# Side-chain preferences of a minibinder against a Stappiaceae immunity protein 35 domain

The target was an immunity protein 35 domain-containing protein from Stappiaceae, or possibly one domain of it: MVLISTDEARSIAQQQIDRWNLEHRLQAERLDINWIEISLYQAPIAEGSYGWVFAYQSVDYLKSGHFSDMLAGNAPLLVERTSGKLITLGTAYSVETYIENLEKRGDPYSFDDSAS

The starting design was a helical minibinder of 94 residues: GTKEILEELIEILEDFHKLLIEMERSGASLKEINLAGKKTKFKVYLKLKEFLEENPELADEEMREILKAAKENAQYGWGAKFFIEELKKVLEKV

Computed backbone of the complex, before any changes:
Amino acid sequence: MVLISTDEARSIAQQQIDRWNLEHRLQAERLDINWIEISLYQAPIAEGSYGWVFAYQSVDYLKSGHFSDMLAGNAPLLVERTSGKLITLGTAYSVETYIENLEKRGDPYSFDDSAS
Amino acid sequence: GTKEILEELIEILEDFHKLLIEMERSGASLKEINLAGKKTKFKVYLKLKEFLEENPELADEEMREILKAAKENAQYGWGAKFFIEELKKVLEKV
């Protein structure tokens, strides 16, 4: 088992961002609408023994800081430290809630006391 | 007026938030969630756009920024919670 670095984790999250940007650009072309490019924040928004959580935003917002450019409700990306597995977190609850579920019950989407 | 349209948009987004909870708990895919969110956010955008076209005197800078945000967010259907919170802040000022 090989523990990954923050840089490796960011690279894994970046691969997902690249895939989404391609999918979104192709969809925008089909619908004749403007594509909104997204990019990772430089630093993870959370880190712990479980791994890292990365956030992303529109490139326009990252440059401007204006609310009107901001995407709302982006699903953060969790990268597990020991495996490099990428997990898209949900958006119904706080990031902290999904991390707590993962740490206590092994699954970000396990919400009750029935976990072992 | 402005208060009533903002309340309507918030209600639409809050209904989607309830659906999002149900979808996540039932194991819906991110693709299914995104589709539901895009439909909801596009509805929000259209309602606000039509309201401001019918009431141009109410289309101040803040309302136009909300309209732009609604349009852009209709391309991404993830969550609505942040958008609801921002609309409530605007509503408090009305």

All structures and changes in binding described here came from computation, and none was measured.

The site consisted largely of target loops. Binder helix 1 lay along the target's T91–Y93 segment, near Y98. Helices 2, 3 and 4, with the loop preceding helix 4, surrounded a second target stretch from F67 to A75, and helix 3 also reached the target's H24, I36 and I38. Each design carried one edit and was compared with the reference, meaning the best design up to that point, initially the starting sequence.

## The target loops at A72 and A92

Predicted binding by the L20->F design trailed that of the reference. The leucine, in binder helix 1, had rested against target T91 and A92, whereas the phenylalanine variant could not be placed on the target with confidence. A rigid ring may have been too bulky there, although no dependable structure was available to show it.

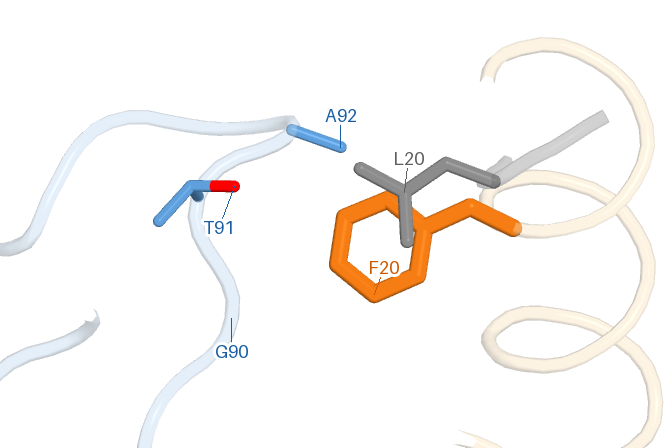
The L20->F edit beside target G90, T91 and A92, with the old side chain in gray, the new one in orange and target residues in blue. Here and below, any dashes link polar atoms that lie close in one sampled model; the text goes by what most predictions agree on, which may be fewer bonds.

With K41->E swapped into helix 2, the design ended up a weaker predicted binder. The lysine had donated a hydrogen bond to the backbone of target A72. Glutamate cannot normally donate such a bond and would present negative charge to a carbonyl oxygen. This was a plausible cause, but the variant's binding geometry remained uncertain.

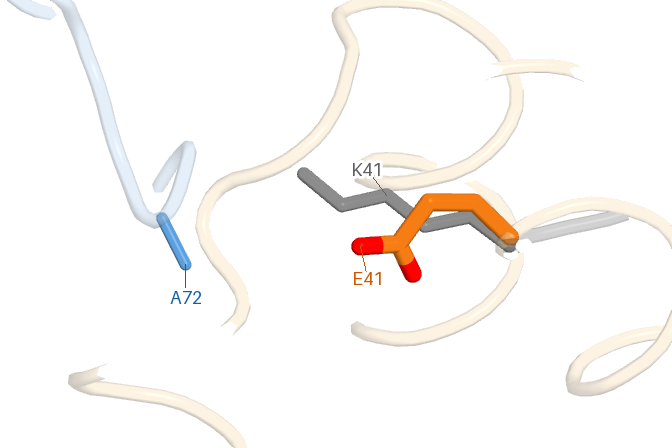
The K41->E edit near target A72, with the variant laid onto the earlier design's pose.

When F82->E was introduced into helix 4, predicted binding improved greatly. The phenylalanine had lain against target M70 and A72. Glutamate kept the A72 contact and added a hydrogen bond to the backbone of target G73, while binder Y76 lost its hydrogen bond to target H24. Satisfying a backbone group in this loop was apparently worth more than covering it with a hydrophobic ring. This design became the reference.

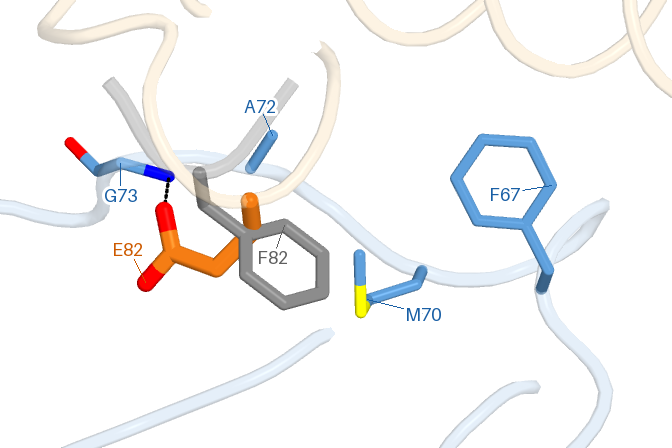
The F82->E edit with target F67, M70, A72 and G73.

The G79->Y design's modelled grip on the target was far looser than before. The glycine, in the loop before helix 4, had used its backbone to hydrogen-bond with target T91 and with the backbone of target G73. With tyrosine, no reliable complex emerged. Such a close main-chain approach to both target loops probably left little room for a side chain.

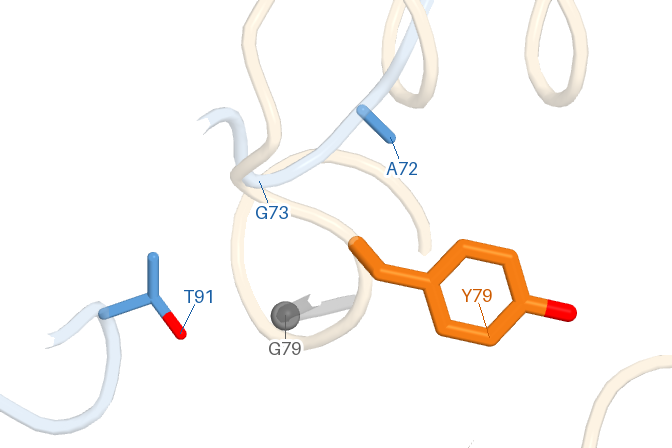
The G79->Y edit with target A72, G73 and T91, the variant being laid onto the earlier design's pose.

## The target's acidic patch and the backbone near Y98

In predicted binding, the E72->R design was improved. The glutamate, in helix 3, had touched target I36 but sat close to the like charge of target D69. Arginine preserved the I36 contact, formed salt bridges with target D60 and D69, and hydrogen-bonded to the D69 backbone. Binder K68 gave up its own salt bridge to D69, and binder Y76 regained its bond to target H24. Turning repulsion into attraction most likely explained the gain, and the edit joined F82->E in the reference.

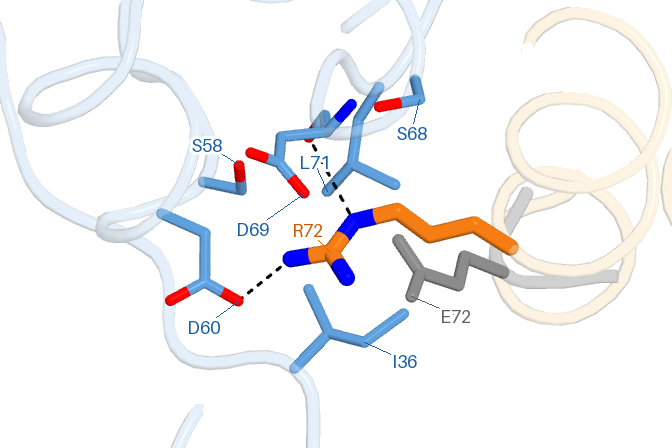
The E72->R edit with target I36, D60 and D69.

After E24->L, the complex was predicted to form far less readily. This helix 1 glutamate had hydrogen-bonded to the backbone of target T91 and A92 and to target Y98, while also touching target G90 and Y109. Leucine has no polar side-chain atoms to sustain that network, which may be why the variant found no well-defined position on the target.

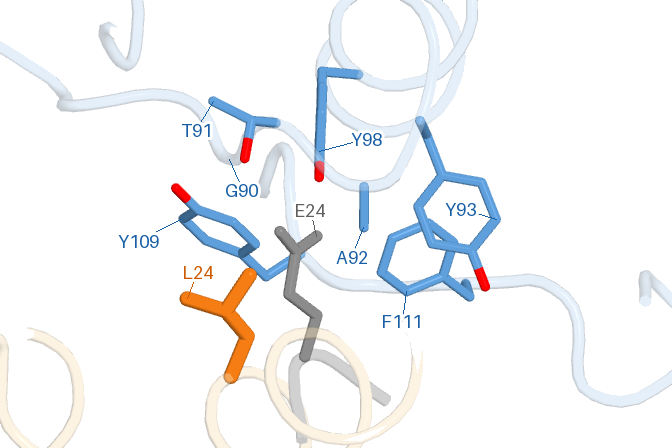
The E24->L edit with target G90, T91, A92, Y98 and Y109.

Computed binding by the A69->K design fell far short of the reference. The alanine methyl group, on helix 3, had fitted against target F67 and S68, and the lysine variant yielded no trustworthy arrangement. Although the acidic target D69 was nearby, a long side chain probably could not be accommodated where the helix came so close.

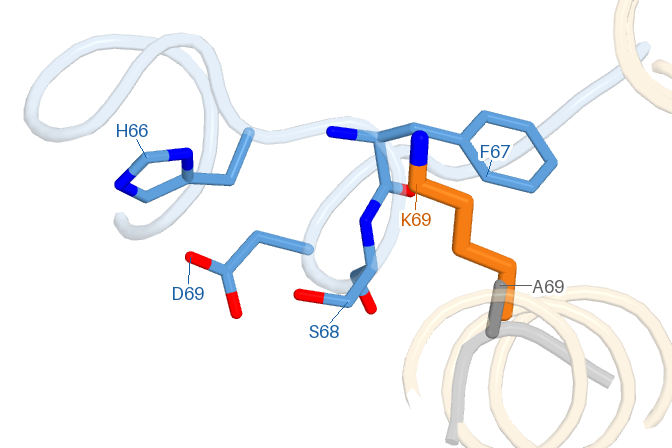
The A69->K edit near target H66, F67, S68 and D69, with the variant laid onto the earlier design's pose.

Swapping in E24->N left a weaker binder in the prediction. Asparagine still hydrogen-bonded to target Y98 and touched target Y109, but lacked the glutamate's bonds to the target T91 and A92 backbone. Binder G79 also lost its backbone bond to target G73. The shorter, neutral amide seemed to supply only part of what the carboxylate had.

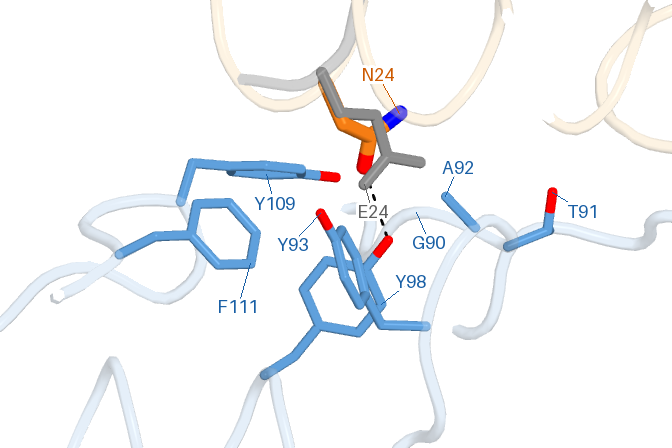
The E24->N edit with target T91, A92, Y98 and Y109.

Once G79->Q was introduced, binding was expected to weaken sharply. The glutamine lay against target G73 and T91 and kept the backbone bond to T91, but the main-chain pairing with G73 disappeared. Binder K41 also lost its bond to target A72, and binder L20 its contact with target T91. Together with the tyrosine result, this suggested that a side chain here disturbed the close fit that glycine allowed.

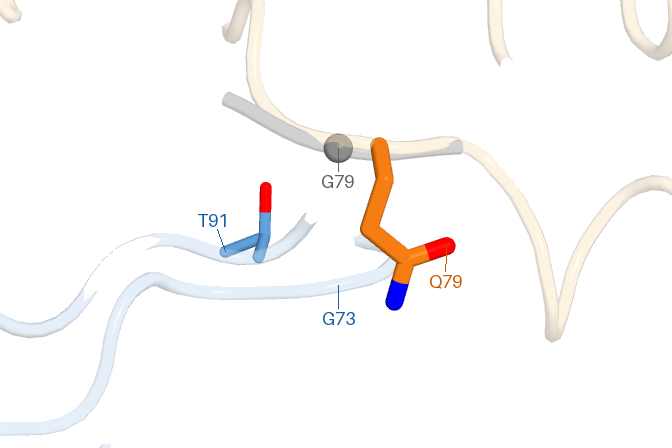
The G79->Q edit with target G73 and T91.

## The aromatic rim and the T91–A92 segment

The Y76->R design's predicted grip was about as tight as the reference's. The tyrosine, in helix 3, had touched target H24, I36, I38 and L71, and hydrogen-bonded to H24 and the I36 backbone. Arginine retained only the L71 contact. The contacts did not explain why so large a loss cost so little, and the reference kept its tyrosine.

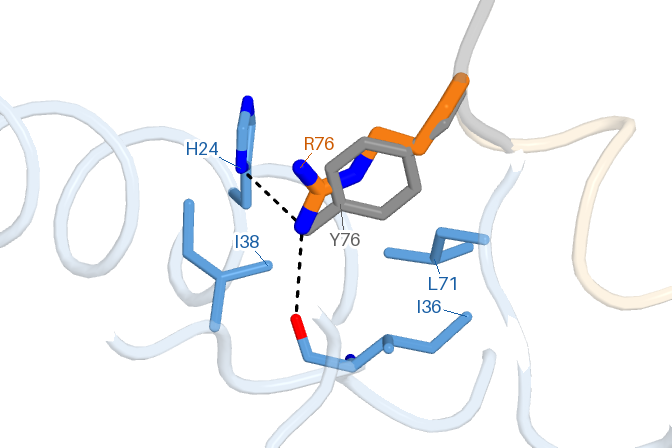
The Y76->R edit with target H24, I36, I38 and L71.

As modelled, binding was improved in the E86->Y design. Both the old and new helix 4 side chains lay against target F67, but an aromatic ring probably made a better neighbour for phenylalanine than a carboxylate did. Binder F83 also gained a contact with target A72, while binder E65 lost a hydrogen bond to target S68. The edit was carried forward with F82->E and E72->R as the new reference.

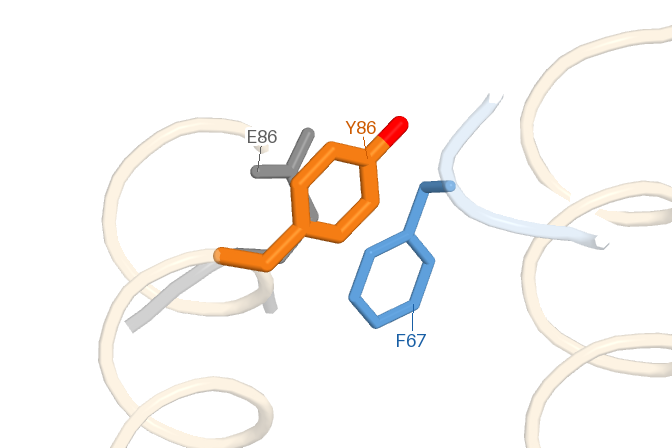
The E86->Y edit beside target F67.

With E24->Q, the complex was computed to form much less readily. Glutamine kept the hydrogen bond to target Y98 and touched target Y109, yet lost the bonds to the target T91 and A92 backbone. Because glutamine has nearly the same reach as glutamate, length alone could not account for the preference. The charged carboxylate, with both oxygens able to accept hydrogen bonds, appeared to matter.

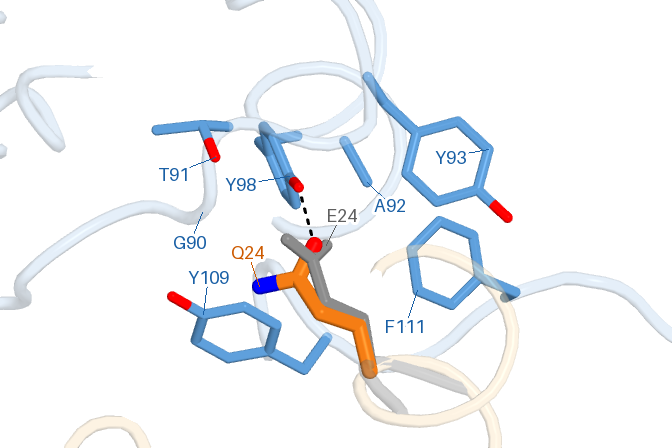
The E24->Q edit with target T91, A92, Y98 and Y109.

Predicted binding by the H17->Y design lagged behind the reference. The helix 1 histidine had both touched target A92 and hydrogen-bonded to its backbone, and tyrosine kept only the contact. Binder Y76 also drew away from target H24 and I38. The larger ring presumably could not put a polar atom where the imidazole had.

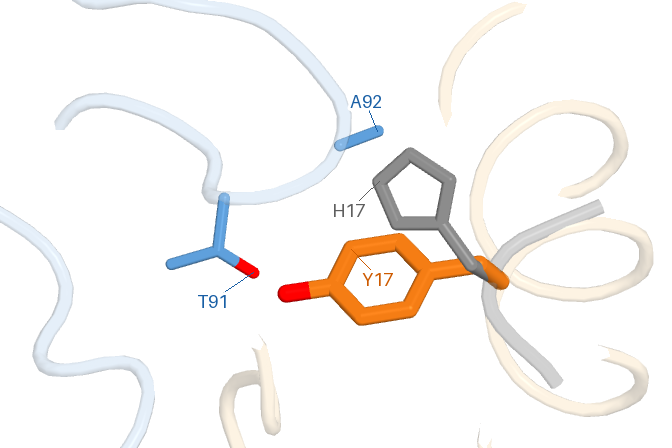
The H17->Y edit with target T91 and A92.

With E24->Y swapped in, the design became a far weaker predicted binder. Tyrosine touched target G90, A92 and Y109 and hydrogen-bonded to the target T91 backbone, but the bonds to target A92 and Y98 were gone. No replacement at this position had been shown to reproduce the glutamate's full network, although the contacts did not reveal why asparagine had cost the least.

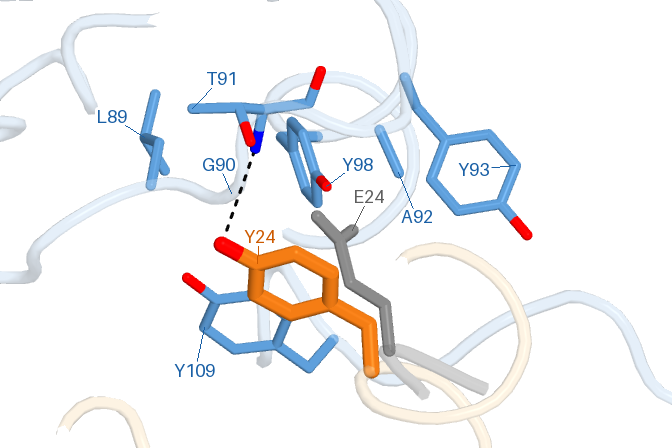
The E24->Y edit with target G90, T91, A92, Y98 and Y109.

## Packing around target S68, A92 and N74

When A69->I was introduced, modelled binding weakened greatly. Isoleucine touched target S68 but lost the alanine's contact with target F67. Binder E65 and K68 no longer packed against S68, although E65 gained a hydrogen bond to it, and binder F83 parted from F67. Since lysine had fared similarly, size seemed a likelier obstacle than charge.

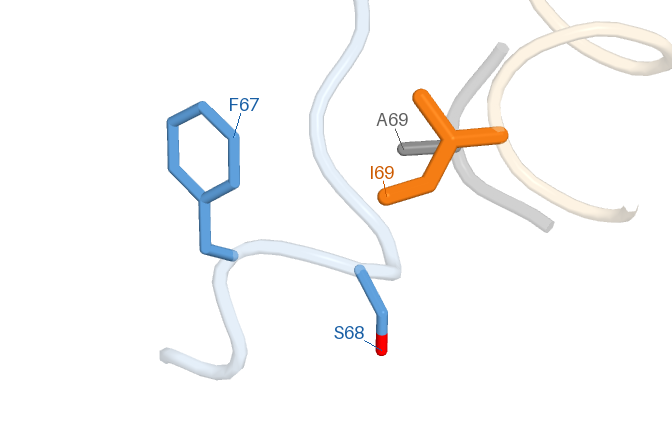
The A69->I edit with target F67 and S68.

The H17->M design's computed grip was looser than before. Methionine only grazed target T91 and A92 and made no hydrogen bond to the A92 backbone. Tyrosine had lost the same bond, which supported the inference that histidine offered more here than nonpolar contact.

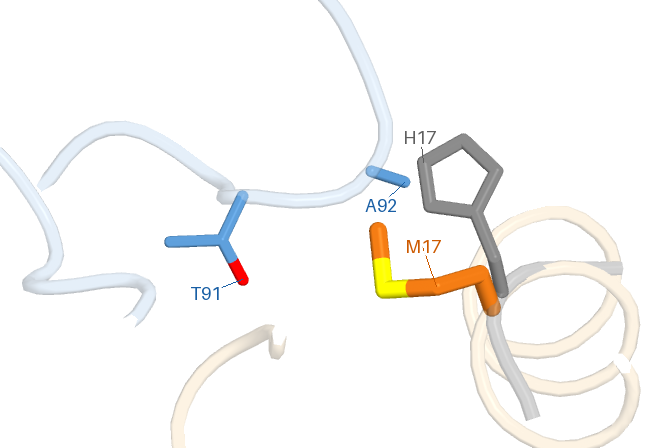
The H17->M edit with target T91 and A92.

In predicted binding, the L20->I design was impaired. Isoleucine still met target A92 but lost the leucine's contact with target T91, and the backbone bond to T91 passed from binder G79 to binder W78. Isoleucine matches leucine in size but branches nearer the main chain. Considered alongside phenylalanine, it suggested that this position depended on shape as well as hydrophobicity.

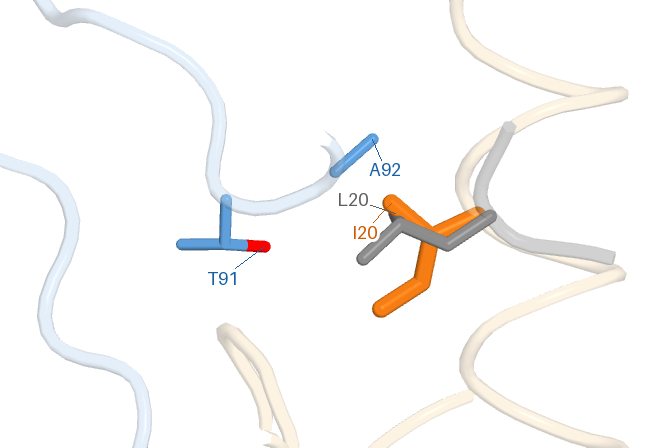
The L20->I edit with target T91 and A92.

After W78->M, the complex was expected to form about as readily as that of the reference. The tryptophan, in the loop before helix 4, had touched target W20, N74 and A75. Methionine kept N74 and A75 but lost W20, while binder Q75 gained a hydrogen bond to the backbone of target N34. The large ring appeared dispensable, but with no clear gain the edit was not kept.

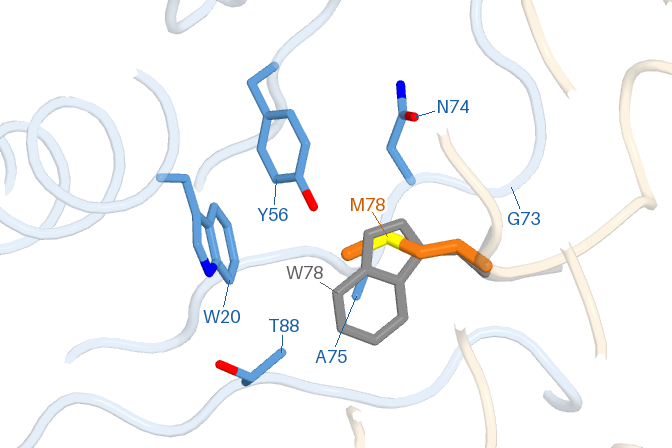
The W78->M edit with target W20, N74 and A75.

Predicted binding by the E65->D design resembled that of the reference. Either acidic side chain on helix 3 rested against target S68. Binder K68 regained its salt bridge to target D69, while binder R72 lost its packing against that residue. The shorter side chain seemed to serve equally well, and the reference was unchanged.

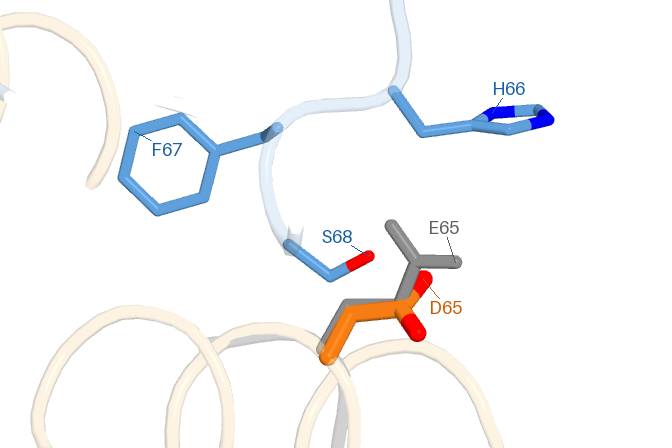
The E65->D edit with target H66, F67 and S68.

## The interface as a whole

The best design carried E72->R/F82->E/E86->Y. Its predicted binding was far better than that of the starting design, and its interface was modelled with confidence.

Its sequence was: GTKEILEELIEILEDFHKLLIEMERSGASLKEINLAGKKTKFKVYLKLKEFLEENPELADEEMREILKAAKRNAQYGWGAKEFIEYLKKVLEKV

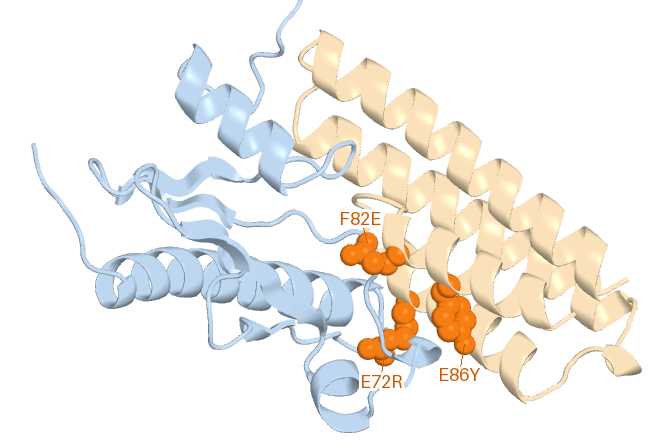
The whole final complex, with the target in pale blue, the binder in pale orange and the side chains that differ from the start as orange spheres.

The predictions favored a binder that paired with the backbone of the target's loops. Along target T91–A92, this meant histidine at binder position 17, leucine at 20 and, above all, glutamate at 24, which also engaged target Y98. Along target A72–G73, it meant lysine at binder position 41 and glutamate at 82. Arginine at binder position 72 suited the acidic target D60 and D69, and tyrosine at 86 suited target F67. Where the chains came closest, the predictions favored keeping binder A69 and G79 small.

Binder positions 65, 76 and 78 each tolerated the one alternative tried, so extensive contact did not always mark an essential residue. The changes to avoid, according to the predictions, were added bulk at binder positions 69 and 79, loss of the carboxylate at 24, loss of the backbone-directed hydrogen bond at 17, a differently shaped hydrophobic side chain at 20, and negative charge at 41 or 72.